The target is a DUF6941 family protein from Lacticaseibacillus: MTDNEKAIFKIIVSDGVEGTGQPGTPPMIIGPTLTLNMPVVPTALSFNVAVLAYKMDFSEPQKLQLSIISHDKPTESIQTIAGNLPAMTGPVGTMVFNFGVHNTVFHKVGAYDVLVSINDKEVARDTFWTTNTGSTNGTNKDISRD

The starting antibody Fv, numbered sequentially along each chain (H: heavy, L: light, target residues unprefixed): VH: DVQLQESGPSLVKPSQTLSLTCSVTGDSILSHQGSWIRKFPGNRLEYMGFVLTSTYKAYNPSLKSRISITRDTSKNQYYLDLNSVTTEDTATYYCANNNLGYWGQGTLVTVSA VL: DIVLTQSPATLSVTPGNSVSLSCRASQSVDSYLHWYQQKSHESPRLLIKYASISLSGIPSRFSGSGSGTDFTLSINSVETEDFGMYFCQQNYGDVVTFGGGTKLEIK

Folding the sequences together gives this model.
């Protein structure tokens, strides 16, 4: 029986993920964002959700589930993705799980929750938004100090 | 192709617990949300609630403390328990998947002394 | 709870004619309104989702329209296989609700 009570999870919504070109290296998260642009409403979106885990228990097989649901309307489920994780020797540091969300229809501009569950128990939740305008994806500002 | 099928008793006595099973084939319920709906005599439909995970579920307030919806991902099944039934709970019970796109065939449950 | 009122309760039609079925919500449901067909001894079948989007395999004679509180399911040139019950359903509010249904029957 696995115990993830002390595990730490973080969720990153992004435009995608790509390999580094070097074998054995973790992939790069491309275009981390809080918002996804809907050029028309409704539209299908394709994007990535990375789940970062620290102190996760890998001693037994586990079932992972990622669900995208409407923040204000919990009966509106957008997409659910599942995976089986075998028992393994976990890393000392961070494990990264990348969930590809493909051609998933969104019917409304609004707030959405990503819900991550392990063995049917919620371990993390975070919110992203869809918008209906030209996006500034990849926009950043360097904050300097003197 | 996803298929859902309800099973359970067709007759339940008042004050007992109505327990139904929804068996799903053609896909894993790990990738779905499960719902229960019932149809009363006279063609009135009532949404009873859903389960997504053991900790993410919601019920129709009219059924409040009487209802429990659960799932077993290893058996690929959803379950409905409705406590303290009365004759007013006589209905055809359906299970359905995400956004009510696929429905089971329904099972008639009669509550009678 | 959002009440969905369907009218008429019964609609008699000669095959080949066109009909419109009404669903009115007690408050706005935006476009979160869906239409189902249920024939005798069958389970409900989703026809139209989000007011106007037809599911794959649904005959083109079925179409949906409306937003907010007033919604219409249109059937152009009704066929004998179309007779049965039609329900609307909303999932905008905290509680999912269904309309009382319209029975489409042969005149």
């Amino acid at each position: 029986m696995t115990d993830n009570e002390k595990a730490i999870f973080k969720i990153i919504v992004s435009d995608g993920v790509e390999g580094t070109g070097q074998p054995g290296t973790p992939p790069m998260i491309i275009g981390p964002t809080l918002t996804l642009n809907m050029p028309v409403v409704p539209t299908a979106l394709s994007f990535n959700v990375a789940v970062l885990a620290y102190k996760m228990d890998f001693s037994e097989p586990q079932k992972l589930q990622l669900s995208i649901i409407s923040h204000d309307k919990p009966t509106e489920s957008i997409q659910t993705i599942a995976g089986n994780l075998p028992a393994m020797t976990g890393p000392v540091g961070t494990m990264v799980f990348n969930f590809g969300v493909h051609n998933t229809v969104f019917h409304k501009v609004g707030a959405y929750d990503v819900l991550v569950s392990i063995n049917d128990k919620e371990v993390a939740r975070d919110t992203f938004w869809t918008t209906n305008t030209g996006s500034t994806n990849g926009t950043n500002k360097d904050i300097s100090r003197d | 192709d996803v298929q859902l099928q309800e099973s359970g008793p067709s007759l339940v006595k008042p004050s007992q617990t109505l327990s139904l099973t929804c068996s799903v084939t053609g896909d894993s319920i790990l990738s779905h949300q499960g719902s229960w709906i019932r149809k009363f005599p006279g063609n009135r439909l009532e949404y009873m609630g859903f389960v997504l995970t053991s900790t993410y579920k919601a019920y129709n307030p009219s059924l409040k403390s009487r209802i429990s919806i659960t799932r077993d991902t290893s058996k690929n099944q959803y379950y409905l328990d409705l406590n303290s039934v009365t004759t007013e709970d006589t209905a055809t019970y359906y299970c359905a998947n995400n956004n009510l796109g696929y429905w089971g065939q329904g099972t008639l449950v009669t509550v009678s002394a | 709870d959002i009440v969905l009122t369907q009218s008429p309760a019964t609609l008699s039609v000669t095959p080949g004619n066109s009909v419109s079925l009404s669903c009115r919500a007690s408050q706005s449901v935006d476009s979160y309104l869906h239409w189902y067909q249920q024939k005798s001894h069958e389970s409900p079948r989703l026809l139209i989702k989000y007011a106007s989007i037809s599911l794959s395999g649904i005959p083109s004679r079925f179409s949906g329209s409306g937003s907010g509180t007033d919604f219409t399911l249109s059937i152009n040139s009704v066929e004998t296989e179309d007779f049965g019950m039609y329900f609307c359903q909303q999932n905008y509010g905290d509680v999912v609700t269904f309309g009382g249904g319209t029975k489409l029957e042969i005149k």

All structures and binding outcomes here are computed, not measured.

Q: What happens if we change H:leucine 30 to methionine and L:serine 31 to aspartate?

A: The candidate ranks higher and becomes the running best. H:Met30 rests against target Lys63 and Ala82, as leucine does. Where serine has no steady partner, L:Asp31 hydrogen-bonds to His107 and forms a salt bridge with Lys108. This charge pairing plausibly helps, though neither edit is tested alone.

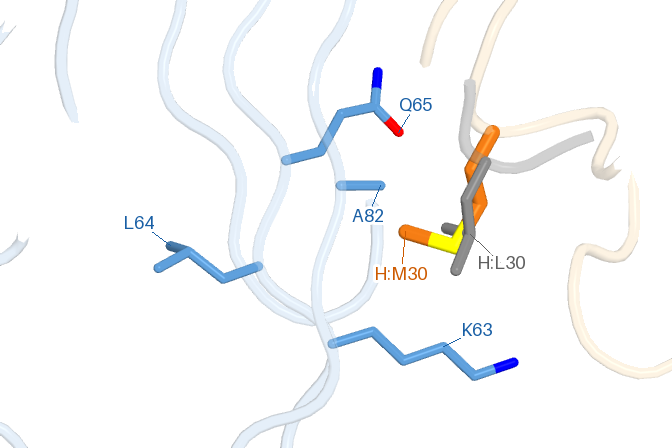
H:leucine 30 to methionine near Lys63 and Ala82, with the old side chain gray, the new orange and target residues blue. Here and below, any dashes link polar atoms that lie close in one sampled model; the text counts only contacts that most of the models share.

Q: What about H:methionine 30 to glutamate, H:leucine 52 to histidine and L:aspartate 31 to serine?

A: This underperforms badly in silico, with no reliable pose. It removes the aspartate engaging His107 and Lys108 and makes two nonpolar positions polar; any of these could contribute.

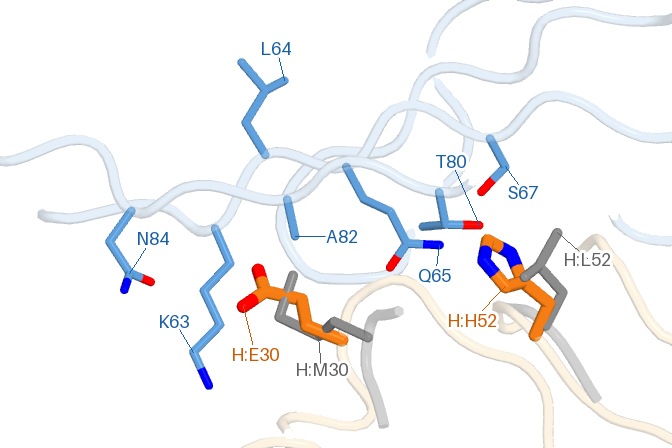
H:leucine 52 to histidine and H:methionine 30 to glutamate, overlaid on the earlier pose near Lys63, Ser67 and Ala82.

Q: Suppose we take L:tyrosine 50 to tryptophan and L:asparagine 91 to arginine?

A: The ranking is essentially unchanged, so the running best stays. L:Trp50 reaches Lys108 but gives up tyrosine's hydrogen bond to Glu76. L:Arg91 turns a glancing contact with Thr75 into hydrogen bonding, while H:Phe50 loses Pro74. Gains and losses may cancel.

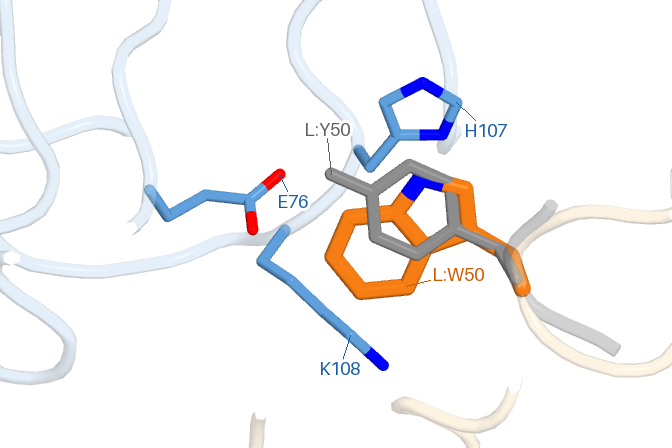
L:tyrosine 50 to tryptophan beside Glu76, His107 and Lys108.

Q: How do H:serine 31 to threonine, L:aspartate 30 to methionine and L:aspartate 31 to lysine fare?

A: They rank far lower, and the binder cannot be placed confidently. Both aspartates pair with Lys108 in the running best, so removing them and adding a positive charge probably trades attraction for repulsion.

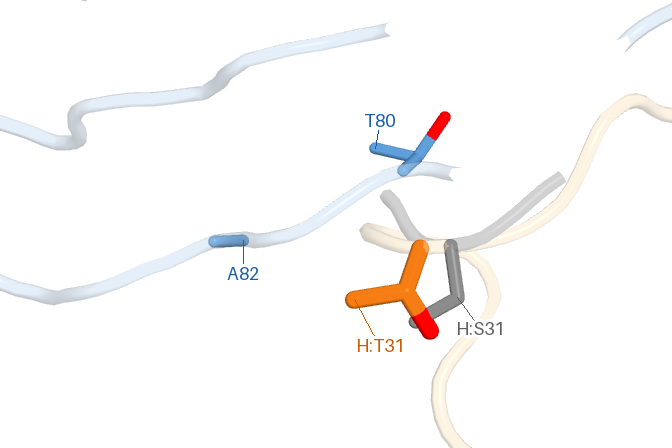
H:serine 31 to threonine near Thr80 and Ala82.

Q: And H:serine 31 to valine, L:aspartate 30 to asparagine and L:tyrosine 50 to phenylalanine?

A: The modelled interaction gets weaker. H:Val31 settles against Thr80, which serine only grazes. But neutral L:Asn30 loses the salt bridge to Lys108, L:Asp31 loses its own, and L:Phe50 lacks the hydroxyl that bonds to Glu76. The polar losses seem to outweigh the added packing.

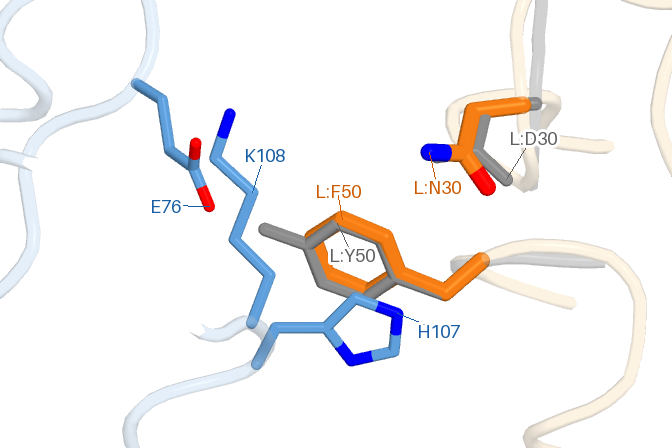
L:tyrosine 50 to phenylalanine and L:aspartate 30 to asparagine near Glu76, His107 and Lys108.

Q: What follows from H:leucine 52 to phenylalanine with L:tyrosine 32 to phenylalanine?

A: The pair is predicted to destabilize the complex greatly, leaving no dependable pose. H:Leu52 brushes the strands around Ser67 and Ile69, where a ring might not fit. L:Tyr32 lies against Lys73 and Lys108, where its hydroxyl may matter.

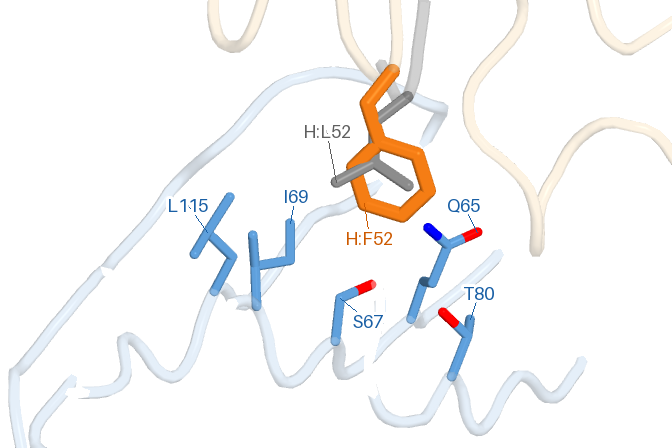
H:leucine 52 to phenylalanine among Ser67, Ile69 and Leu115.

Q: Where do H:threonine 55 to asparagine and L:aspartate 31 to histidine take us?

A: Far lower in the ranking, with the pose uncertain. H:Thr55 only skims Asp120 and Glu122, so suspicion falls more on L:His31, which cannot offer Lys108 a negative charge.

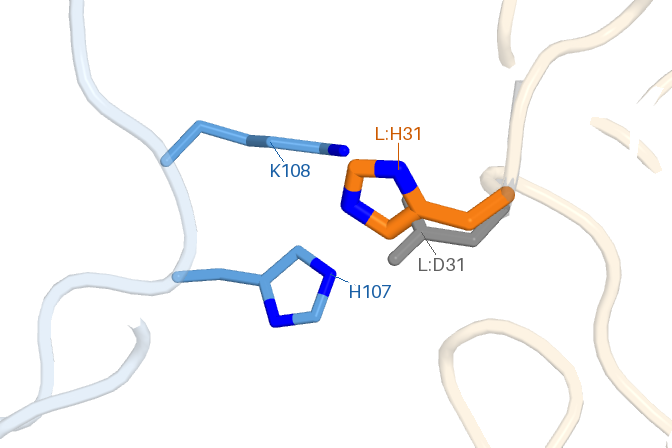
L:aspartate 31 to histidine, overlaid on the earlier pose beside His107 and Lys108.

Q: What would you expect from H:methionine 30 to phenylalanine, L:tyrosine 32 to arginine and L:asparagine 91 to tyrosine?

A: The candidate heavily underperforms in silico and yields no trustworthy pose. L:Arg32 puts positive charge where a ring meets Lys73 and Lys108, which may repel them. The new aromatic side chains could also crowd the interface.

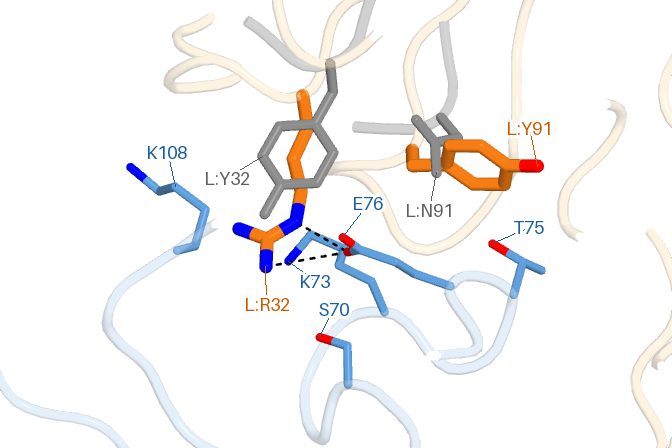
L:tyrosine 32 to arginine and L:asparagine 91 to tyrosine near Lys73, Thr75, Glu76 and Lys108.

Q: How about H:threonine 53 to asparagine with L:aspartate 31 to serine?

A: This ranks lower. H:Asn53 keeps threonine's contact with Asp120 and adds a hydrogen bond to Ser117. However, L:Ser31 scarcely reaches His107, the salt bridges to Lys108 disappear, L:Tyr32 leaves Lys73 and H:Tyr56 leaves Arg125. Losing the aspartate is the likelier cause.

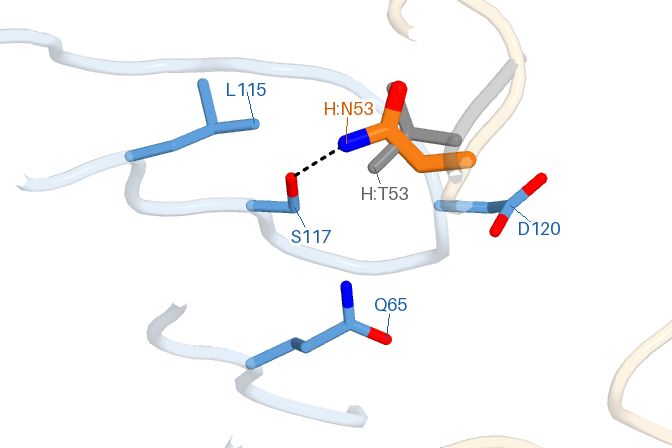
H:threonine 53 to asparagine near Ser117 and Asp120.

Q: What if we change H:phenylalanine 50 to alanine, H:asparagine 99 to alanine and L:tyrosine 32 to histidine?

A: The modelled interaction gets much weaker, and no clear pose emerges. The original residues all hold one target loop: H:Phe50 covers Pro74 and Thr75, H:Asn99 bonds to the Ser77 backbone, and L:Tyr32 touches Lys73. Smaller side chains probably loosen that hold.

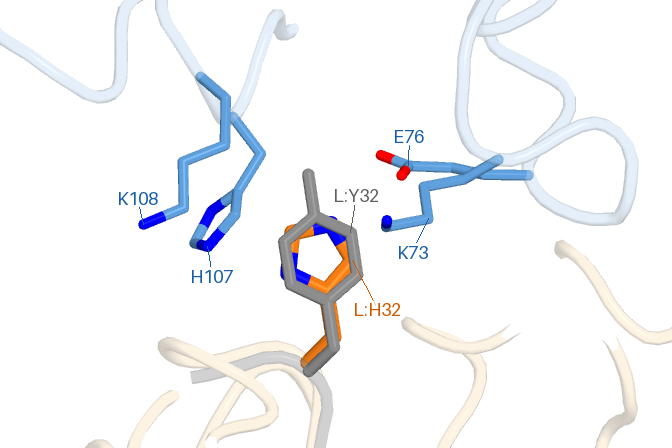
L:tyrosine 32 to histidine, overlaid on the earlier pose near Lys73, Glu76 and Lys108.

Q: What comes of H:threonine 53 to asparagine, L:tyrosine 92 to aspartate and L:aspartate 94 to tyrosine?

A: The candidate outperforms the running best in silico, and all three edits carry forward. L:Asp92 still lies against Lys73, exchanging a backbone hydrogen bond for a salt bridge. H:Asn53 stays against Asp120, H:Leu52 now nestles onto Ser67 and Ile69, and L:Tyr94, like the aspartate, finds no steady partner. The charge pair and closer packing are plausible reasons, but no edit is isolated.

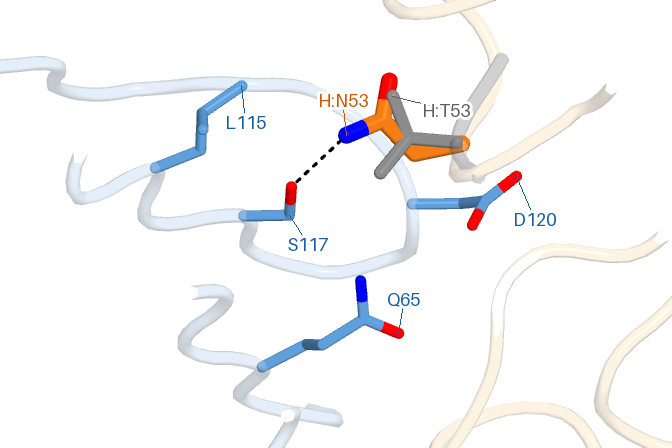
H:threonine 53 to asparagine with Gln65, Leu115, Ser117 and Asp120.

Q: Now, what about H:serine 54 to valine and H:tyrosine 56 to phenylalanine?

A: These are predicted to destabilize the complex sharply. H:Val54 keeps the backbone-to-backbone bond with Asp120 but loses serine's other hydrogen bonds to it. H:Phe56 retains tyrosine's contacts with Ile69, Pro74, Leu115 and Arg125, which points tentatively to the loss of serine.

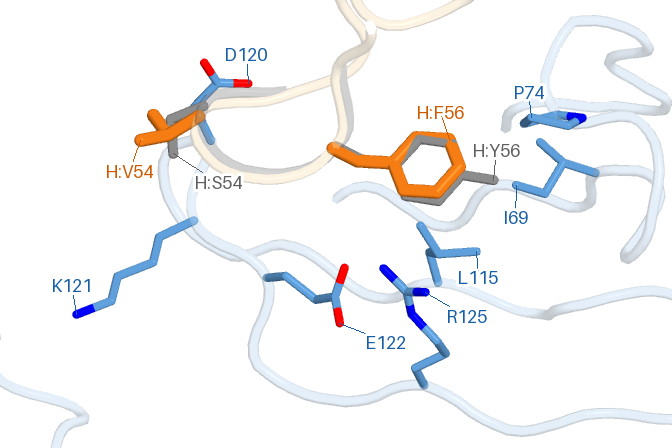
H:tyrosine 56 to phenylalanine and H:serine 54 to valine near Ile69, Pro74, Leu115 and Asp120.

Q: Suppose we try H:serine 31 to tyrosine, H:asparagine 99 to tyrosine and L:asparagine 91 to histidine?

A: The candidate ranks far lower. H:Tyr31 reaches Ala82, H:Tyr99 abandons the Ser77 backbone bond to lie on Thr75 and Glu76, and L:His91 bonds to Glu76 instead of Thr75. H:Leu52 also comes away from Ser67 and Ile69, suggesting that the added bulk shifts the fit.

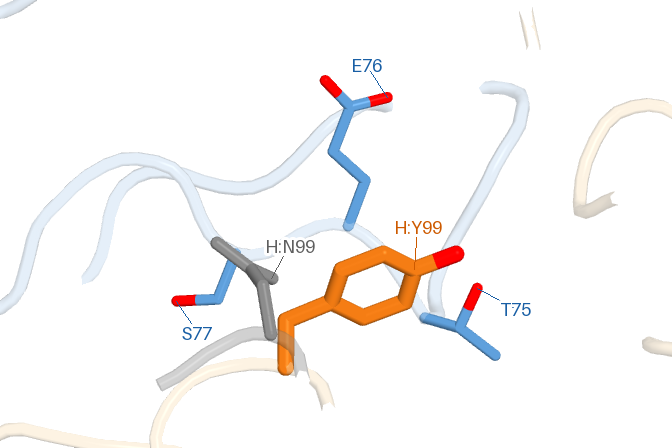
H:asparagine 99 to tyrosine beside Thr75, Glu76 and Ser77.

Q: How do H:methionine 30 to phenylalanine, L:aspartate 31 to leucine and L:aspartate 92 to methionine compare?

A: They underperform by a wide margin in silico, without a credible pose. Nonpolar side chains cannot replace the salt bridges to Lys108 and Lys73, a likely cost. The phenylalanine's share is unclear.

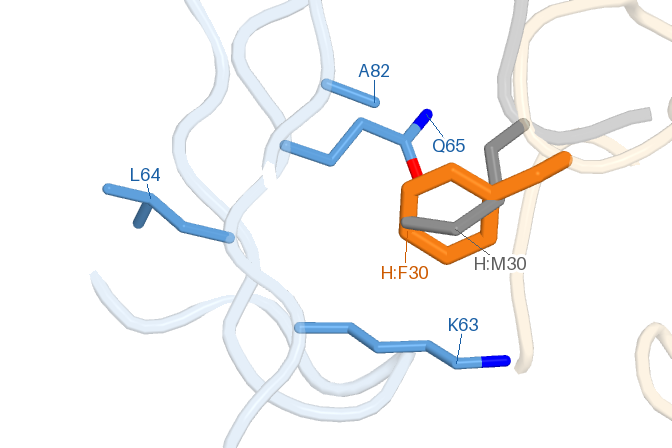
H:methionine 30 to phenylalanine near Lys63 and Ala82.

Q: And H:asparagine 53 to lysine with L:aspartate 30 to serine?

A: The modelled interaction gets far weaker, and the pose is unresolved. Lysine might seem suited to neighbouring Asp120, but any benefit cannot be separated from the effect of L:Ser30, which removes a charged partner of Lys108.

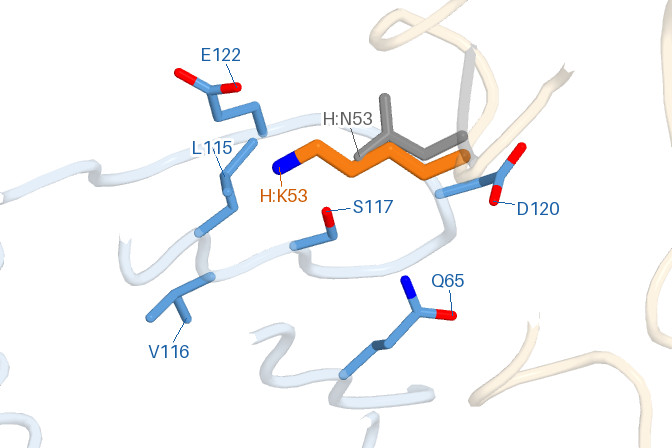
H:asparagine 53 to lysine, overlaid on the earlier pose near Ser117, Asp120 and Glu122.

The overall best carries H:Met30, H:Asn53, L:Asp31, L:Asp92 and L:Tyr94. It ranks far higher than the start, with a confidently predicted interface.

Its sequence is: VH: DVQLQESGPSLVKPSQTLSLTCSVTGDSIMSHQGSWIRKFPGNRLEYMGFVLNSTYKAYNPSLKSRISITRDTSKNQYYLDLNSVTTEDTATYYCANNNLGYWGQGTLVTVSA VL: DIVLTQSPATLSVTPGNSVSLSCRASQSVDDYLHWYQQKSHESPRLLIKYASISLSGIPSRFSGSGSGTDFTLSINSVETEDFGMYFCQQNDGYVVTFGGGTKLEIK

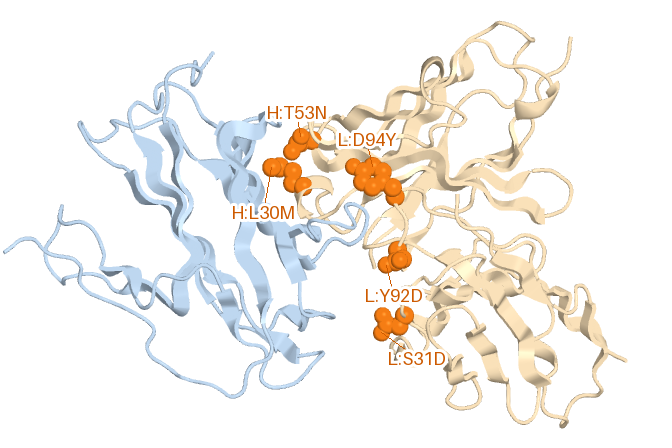
The whole final complex, with the target pale blue, the binder pale orange and side chains differing from the start as orange spheres.

So what does this target want? The predictions favor acidic light-chain residues facing its loop lysines: L:Asp30 and L:Asp31 at Lys108, and L:Asp92 at Lys73. Beside them, L:Tyr32 and L:Tyr50 supply rings for packing and hydroxyls for Glu76. The loop from Pro74 to Ser77 suits aromatic H:Phe50 and H:Tyr56, with hydrogen-bonding amides at H:Gln33, H:Asn99 and L:Asn91. Target Asp120 pairs with small, polar H:Ser54 and positive H:Arg71, while the strands take aliphatic H:Met30 and H:Leu52.

Because the edits come in groups, single-position lessons remain inferences. Still, the predictions disfavor removing those aspartates, placing positive charge beside Lys108, replacing L:Tyr32 or H:Ser54, and putting rings in place of H:Met30, H:Leu52 or H:Asn99.